The starting design was a 92-residue helical minibinder that lay mainly with its fourth helix against the target, an archaeal HTH arsR-type domain-containing protein (the sequence may cover only one domain). All structures and changes in binding described here came from computation, not from experiment.

Target sequence: MKLEDVLSSRLRIRIIKVLIQVGELNVSEIARRINANYKSTSMHLKILEDEGVLQHKTYGRIRLYRLNQSSPRARAVQNLVEIWEHANKGERQDYSGMSGVNF

Starting binder sequence: SREALYRLAYELAGRLSPEVAETFRALVENPKDEALLDAFAAALSRAFGDKASDEEMVADIGGFFLYRVLHAESPEDVREAFEDMVRLIENP

In the middle of helix 4, binder Asp60 hydrogen bonded to target Asn26 and Ser28. Binder Met57 and Ile61 rested against target Tyr38, while binder Phe64 covered target Ser28, Glu29 and Arg32. Nearer the start of the helix, binder Glu55 and Glu56 formed salt bridges with target Arg61 and Arg63, respectively. Outside helix 4, binder Leu37 met target Ile62, and the binder's terminal Pro92 reached target Lys39.

The first mutant, Asp60Lys, ranked far worse than the starting design. The aspartate had hydrogen bonded to target Asn26 and to both the side chain and backbone of Ser28, while lying against Tyr38. With lysine, the binder could not be placed reliably. A long, positive side chain presumably could not replace a short carboxylate that accepted hydrogen bonds.

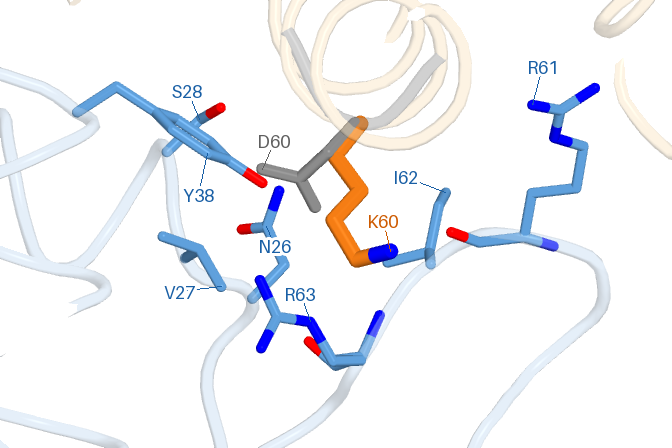
Asp60Lys overlaid on the earlier pose, with the old side chain in gray, the new one in orange and target residues, including Asn26, Ser28 and Tyr38, in blue. Here and below, any dashes link polar atoms that lie close in one sampled model; a bond that most other predictions lack is treated as absent in the text.

Glu56Asn/Pro92Gln was predicted to be advantageous and became the running best. Binder Asn56 gave up the salt bridge to target Arg63 and only grazed Tyr38 and Arg61. At the binder's end, Gln92 kept the backbone-to-backbone hydrogen bond that proline had made with target Lys39. These contacts did not explain the gain, and neither mutation could be credited alone.

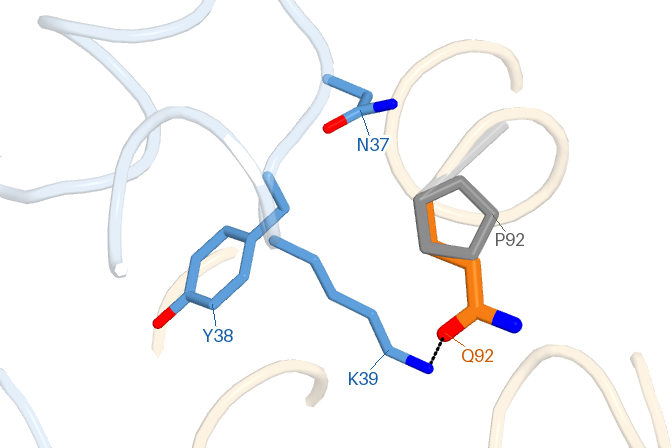
Pro92Gln beside target Asn37, Tyr38 and Lys39, with the old binder overlaid on the new pose.

Ile61Thr was computed to be highly unfavorable. In helix 4, the isoleucine had leaned on target Tyr38 and made a backbone hydrogen bond to target Ser28; the mutant had no dependable bound arrangement. Threonine is branched in the same way but is smaller and polar, so it probably offered too little hydrophobic surface to the tyrosine ring.

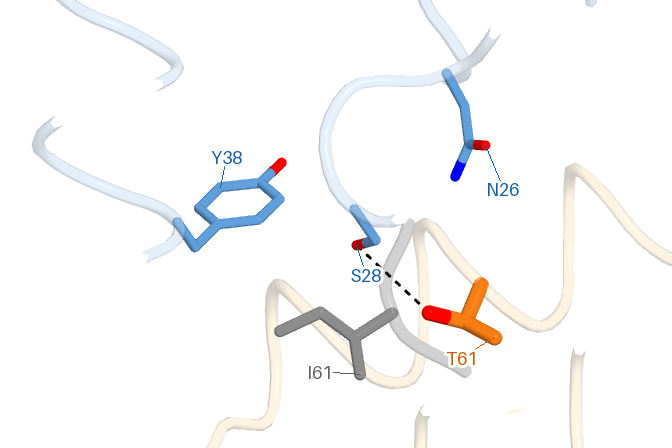
Ile61Thr with target Asn26, Ser28 and Tyr38.

The double mutant Asp60Met/Arg87Met ranked far below the running best. Its position on the target was uncertain. Binder Arg87, in helix 5, had made no lasting contact, so the likelier cause was methionine's inability to reproduce the Asp60 hydrogen bonds to target Asn26 and Ser28, although the mutations were not tested apart.

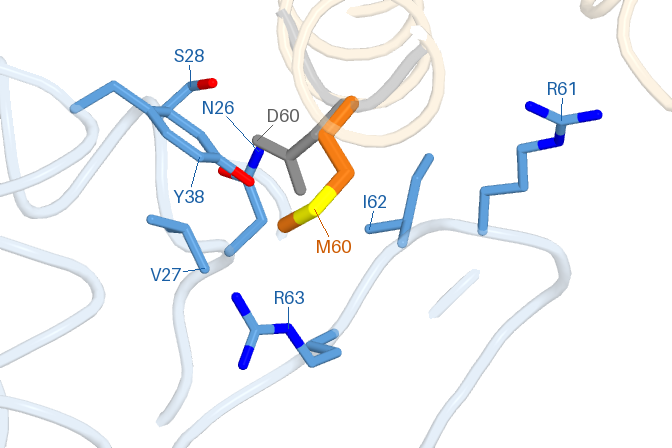
Asp60Met overlaid on the earlier pose, among target residues including Asn26, Val27, Ser28 and Tyr38.

Glu55Pro/Arg68Thr was predicted to be severely damaging. The salt bridge from binder Glu55 to target Arg61 gave way to a glancing touch, and proline, which lacks a backbone NH, may also have disturbed helix 4. Farther along that helix, Thr68 removed a positive charge from beside target Arg32 but made no consistent contact. Any relief of repulsion was evidently too small to rescue the pair.

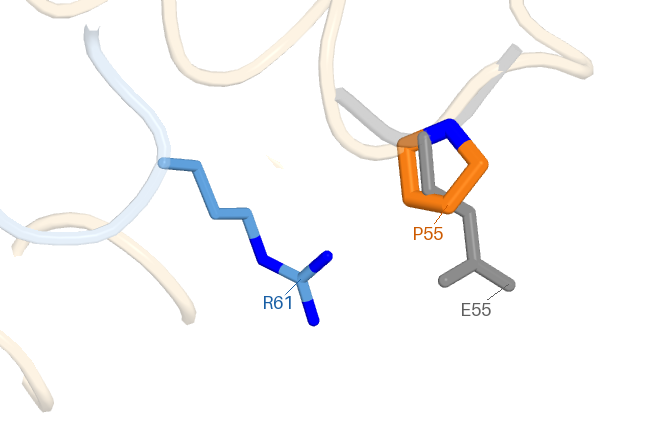
Glu55Pro next to target Arg61.

For Lys32Tyr/Tyr67Glu, the computed result was strongly unfavorable. Neither binder Lys32, in a loop, nor Tyr67, in helix 4, had held a stable contact with the target. The new Tyr32 merely brushed target Tyr59, and Glu67 found no partner. Elsewhere, binder Leu88 lost its contact with target Ser28, which suggested an indirect effect on how the helices sat.

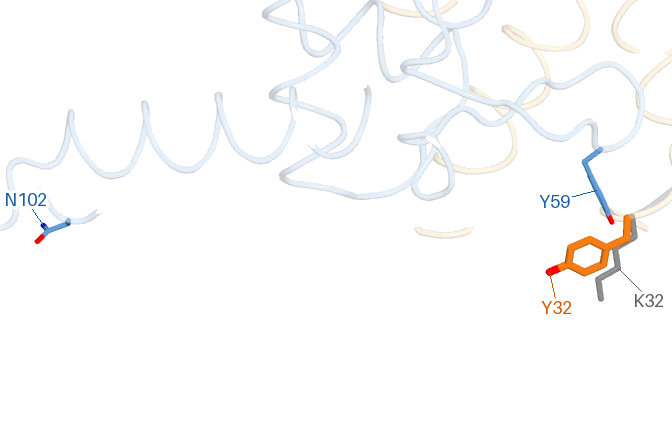
Lys32Tyr with target Tyr59 and Asn102.

Ala59Ile was predicted to be helpful and was carried forward alongside Glu56Asn/Pro92Gln. This helix 4 position lay against target Arg61 both before and after. Arginine has a long hydrocarbon stem beneath its charged tip, and the larger isoleucine plausibly covered more of it than alanine could.

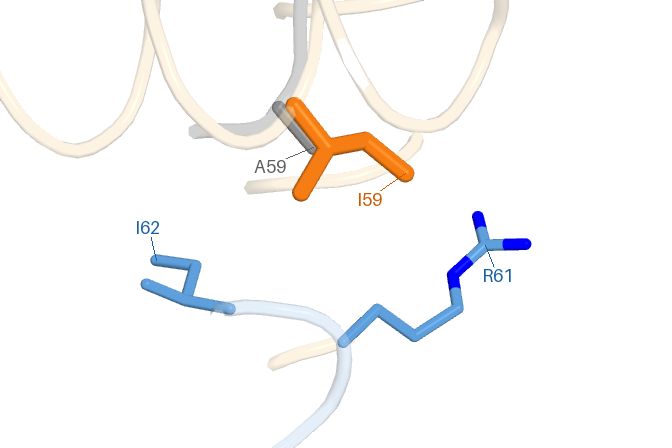
Ala59Ile beside target Arg61 and Ile62.

Thr23Ser was predicted to be tolerated, ranking about level with the running best, and was not kept. Neither residue at this site in binder helix 2 engaged the target, so the missing methyl group seemed to matter little.

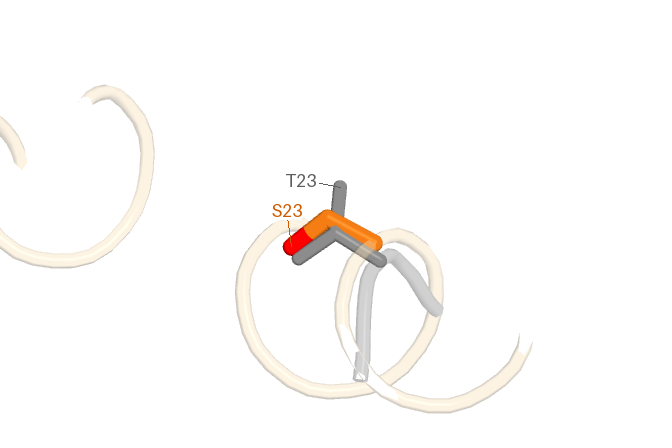
Thr23Ser, with no target residue near enough to be drawn.

Ile61Trp/Asn91His ranked far worse. No trustworthy complex emerged for it. Binder Asn91, in helix 5, had only skimmed target Asn37, whereas Ile61 had sat directly against target Tyr38. Tryptophan may have been too bulky for that space. Taken with Ile61Thr, this suggested a need for a medium-sized hydrophobic side chain, though His91 could have contributed.

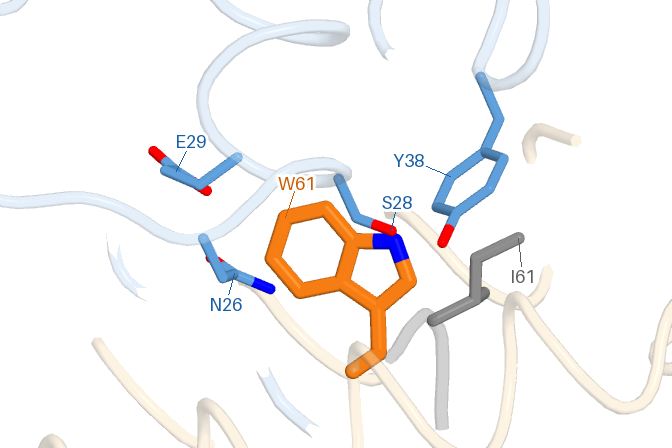
Ile61Trp with target Asn26, Ser28, Glu29 and Tyr38.

Ala4Arg was predicted to be very harmful. Neither residue at this helix 1 site had a persistent target contact, yet the binder shifted. Binder Glu55 lost its salt bridge to target Arg61. Binder Ile61 left target Tyr38 and exchanged its hydrogen bond to Ser28 for simple packing, while binder Phe64 picked up target Asn26 and Ile62. The contacts did not reveal why a mutation away from the interface moved the binder.

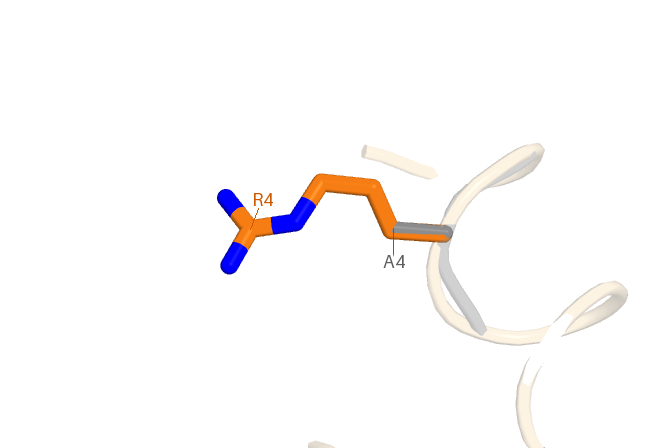
Ala4Arg, with the old binder overlaid on the new pose and no target residue within drawing range.

Tyr67Leu/Leu70Arg, both in helix 4, was computed to be markedly unfavorable. In the running best at this stage, binder Tyr67 reached the target's tail, hydrogen bonding to the backbone of Gly97 and resting on Met98 and Phe103. Leu67 instead met target Tyr59 and Leu64, and the hydrogen bonds from binder Ile61 to target Ser28 and from binder Gln92 to target Lys39 disappeared. Position 70 had no regular target contact in either form, but a charge in place of leucine may have upset the binder's own packing.

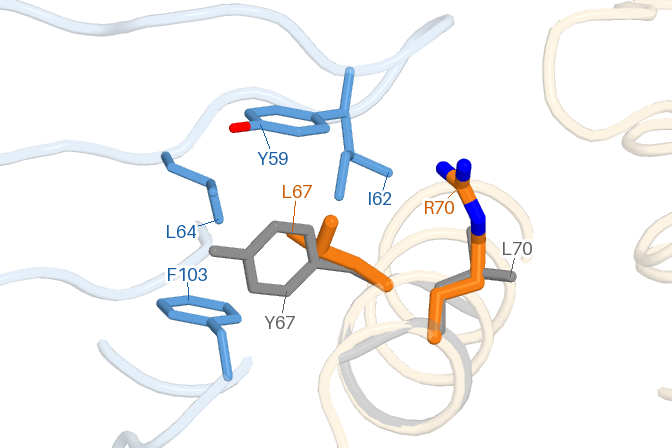
Tyr67Leu/Leu70Arg with target Tyr59, Ile62, Leu64 and Phe103, the old binder overlaid on the new pose.

With Asn56Met/Gln92Val, the design ranked much worse. Binder position 56 remained marginal, just touching target Tyr38. Gln92 had held target Lys39 through both a backbone pairing and a further hydrogen bond, whereas Val92 kept no hold on the target. The salt bridge from binder Glu55 to target Arg61 and the bond from binder Ile61 to target Ser28 also went, although binder Phe64 gained target Asn26. Release of the binder's end was one plausible cause.

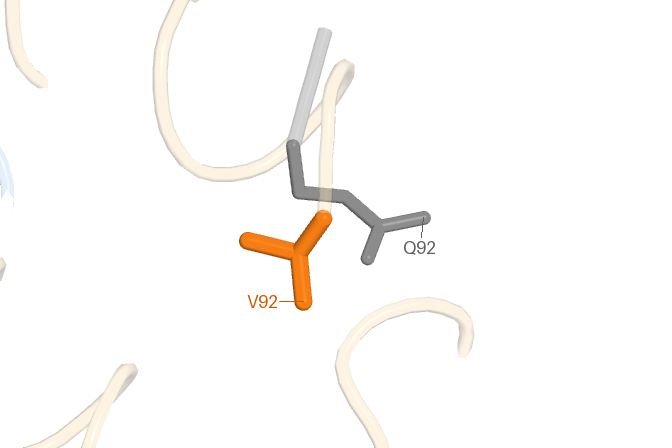
Gln92Val, with the old binder overlaid on the new pose and no target residue close enough to show.

Asn56Glu/Tyr67Phe ranked better and became the running best. Returning binder position 56 to glutamate restored the salt bridge with target Arg63. Phe67, lacking the tyrosine hydroxyl, no longer held the target's tail, while in binder helix 3, Glu34 settled against target Gly60 and Leu37 against target Arg61. The recovered charge pair and the helix 3 contacts could both have helped, but the share of each mutation was unresolved.

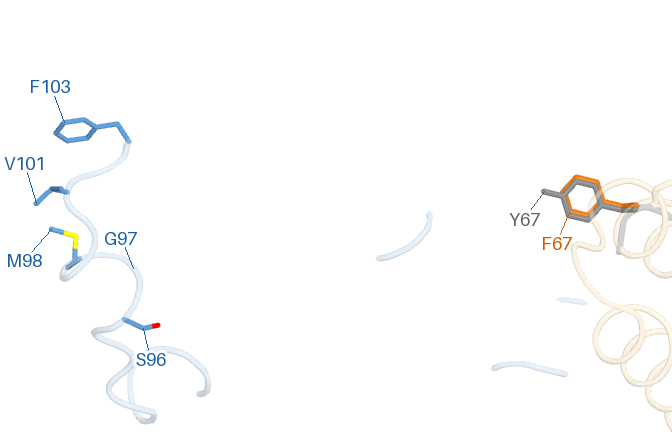
Tyr67Phe with target tail residues including Gly97, Met98 and Phe103.

Ile59Asp/Phe64Gln was predicted to be highly damaging. The binder moved so that Asp59, at a position formerly against target Arg61, made the hydrogen bonds to target Asn26 and Ser28 that had been typical of Asp60. Gln64 only grazed target Asn26 and Arg32, where phenylalanine had covered Ser28, Glu29 and Arg32. Binder Leu37, Glu56 and Ile61 lost target Arg61, Arg63 and Tyr38, respectively. A second aspartate may have competed for the same polar site just as the loss of the aromatic ring freed helix 4 to slip.

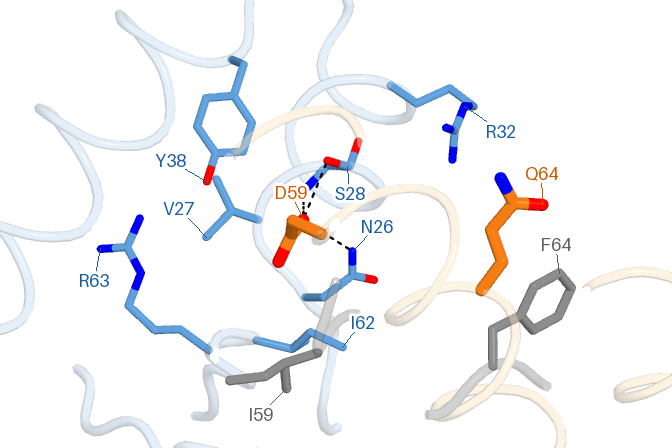
Ile59Asp/Phe64Gln near target Asn26, Ser28, Arg32 and Tyr38, with the old binder overlaid on the new pose.

Asp60Val/Ile61Asn ranked far behind the running best. The binder could not be positioned with any certainty. Valine had no side-chain acceptor for target Asn26 and Ser28, and asparagine put a polar amide where isoleucine had met target Tyr38. Either mismatch might have been enough, given the earlier mutants at these positions.

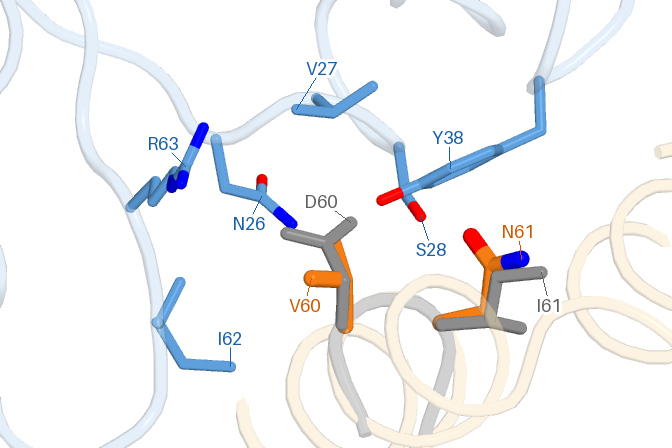
Asp60Val/Ile61Asn overlaid on the earlier pose, with target residues including Asn26, Ser28 and Tyr38.

The prediction for Met57Ile/Arg68Trp was that it would be very harmful. Locally the helix 4 contacts looked reasonable: Ile57 still touched target Tyr38 and added Lys39, and Trp68 replaced a like-charge approach to target Arg32 with a hydrogen bond to Glu29. However, binder Ile61 came off target Tyr38, Leu37 came off target Arg61, and the Glu56 salt bridge to target Arg63 broke. Accommodating the new side chains apparently cost more across the interface than it gained nearby.

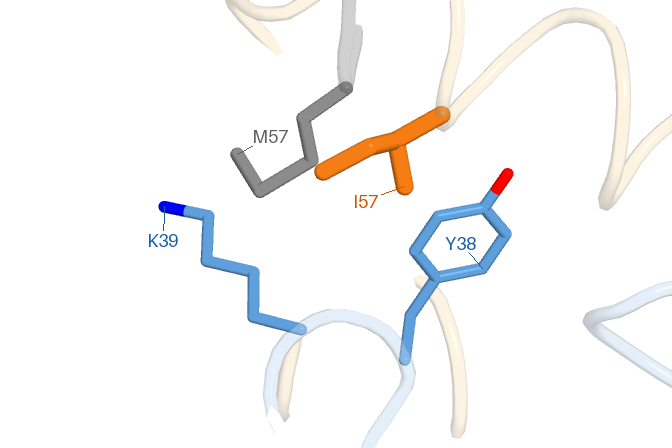
Met57Ile beside target Tyr38 and Lys39.

Leu88His was computed to be strongly unfavorable. From helix 5, the leucine had rested on target Ser28. Histidine instead lay against target Glu29 and Arg32 and hydrogen bonded to both, while binder Phe64 lost its contacts with target Ser28 and Arg32. The new polar bonds, which must compete with water, probably did not repay the lost leucine and phenylalanine packing.

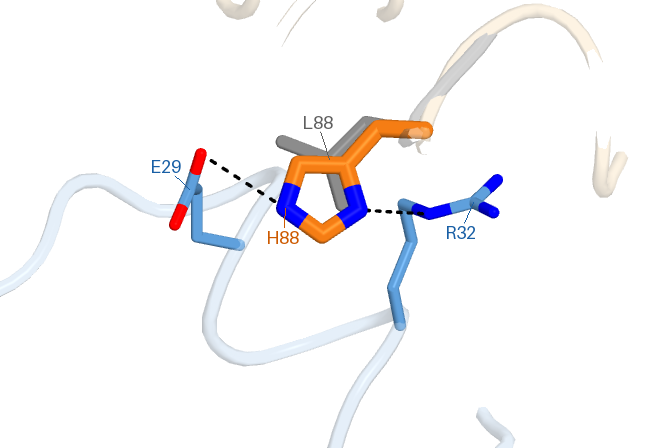
Leu88His with target Glu29 and Arg32, the old binder overlaid on the new pose.

Leu8Ala/Ala13Leu was predicted to be harmless but brought no clear gain, so the running best stood. Both sites lay in binder helix 1 and had no sustained contact with the target before or after.

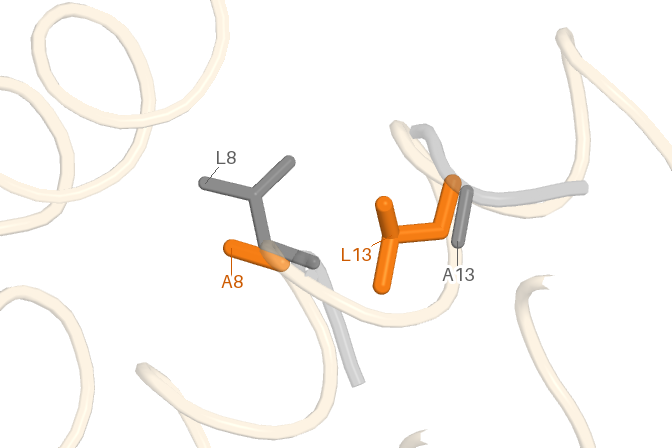
Leu8Ala/Ala13Leu, with no target residue near enough to appear.

The best design overall was the one reached with Asn56Glu/Tyr67Phe. Because position 56 had returned to glutamate, it differed from the start only by Ala59Ile/Tyr67Phe/Pro92Gln. It ranked far better than the starting design, and its interface was predicted with confidence.

Final binder sequence: SREALYRLAYELAGRLSPEVAETFRALVENPKDEALLDAFAAALSRAFGDKASDEEMVIDIGGFFLFRVLHAESPEDVREAFEDMVRLIENQ

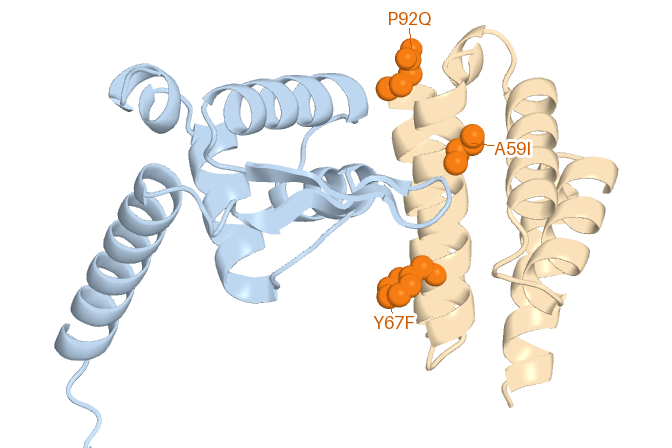
The whole final complex, with the target in pale blue, the binder in pale orange and side chains that differ from the start as orange spheres.

The predictions favored a binder anchored by an aspartate at position 60, hydrogen bonded to target Asn26 and Ser28, with hydrophobic side chains around it. These were Met57 and a medium-sized Ile61 on target Tyr38, an aromatic Phe64 across target Ser28, Glu29 and Arg32, and Leu88 on target Ser28. Against target Arg61, isoleucine was preferred to alanine at position 59, with binder Glu34 and Leu37 packed alongside. Acidic residues met the target's arginines in the final model, binder Asp38 pairing with Arg61 and Glu56 with Arg63, although the latter pair was absent from some designs that improved. Binder Gln92, bonded to target Lys39, and Phe67 also belonged to the favored design, but neither was tested alone.

The predictions went against every mutant that replaced binder Asp60 or Ile61, and against those that put polar residues at the packing positions 59, 64 or 88. Proline in helix 4 and a charge at position 67 or 70 appeared only in unfavorable pairs, and Ala4Arg showed that lying outside the interface did not make a site safe. New hydrogen bonds were not favored when they came at the expense of the hydrophobic packing around Asp60.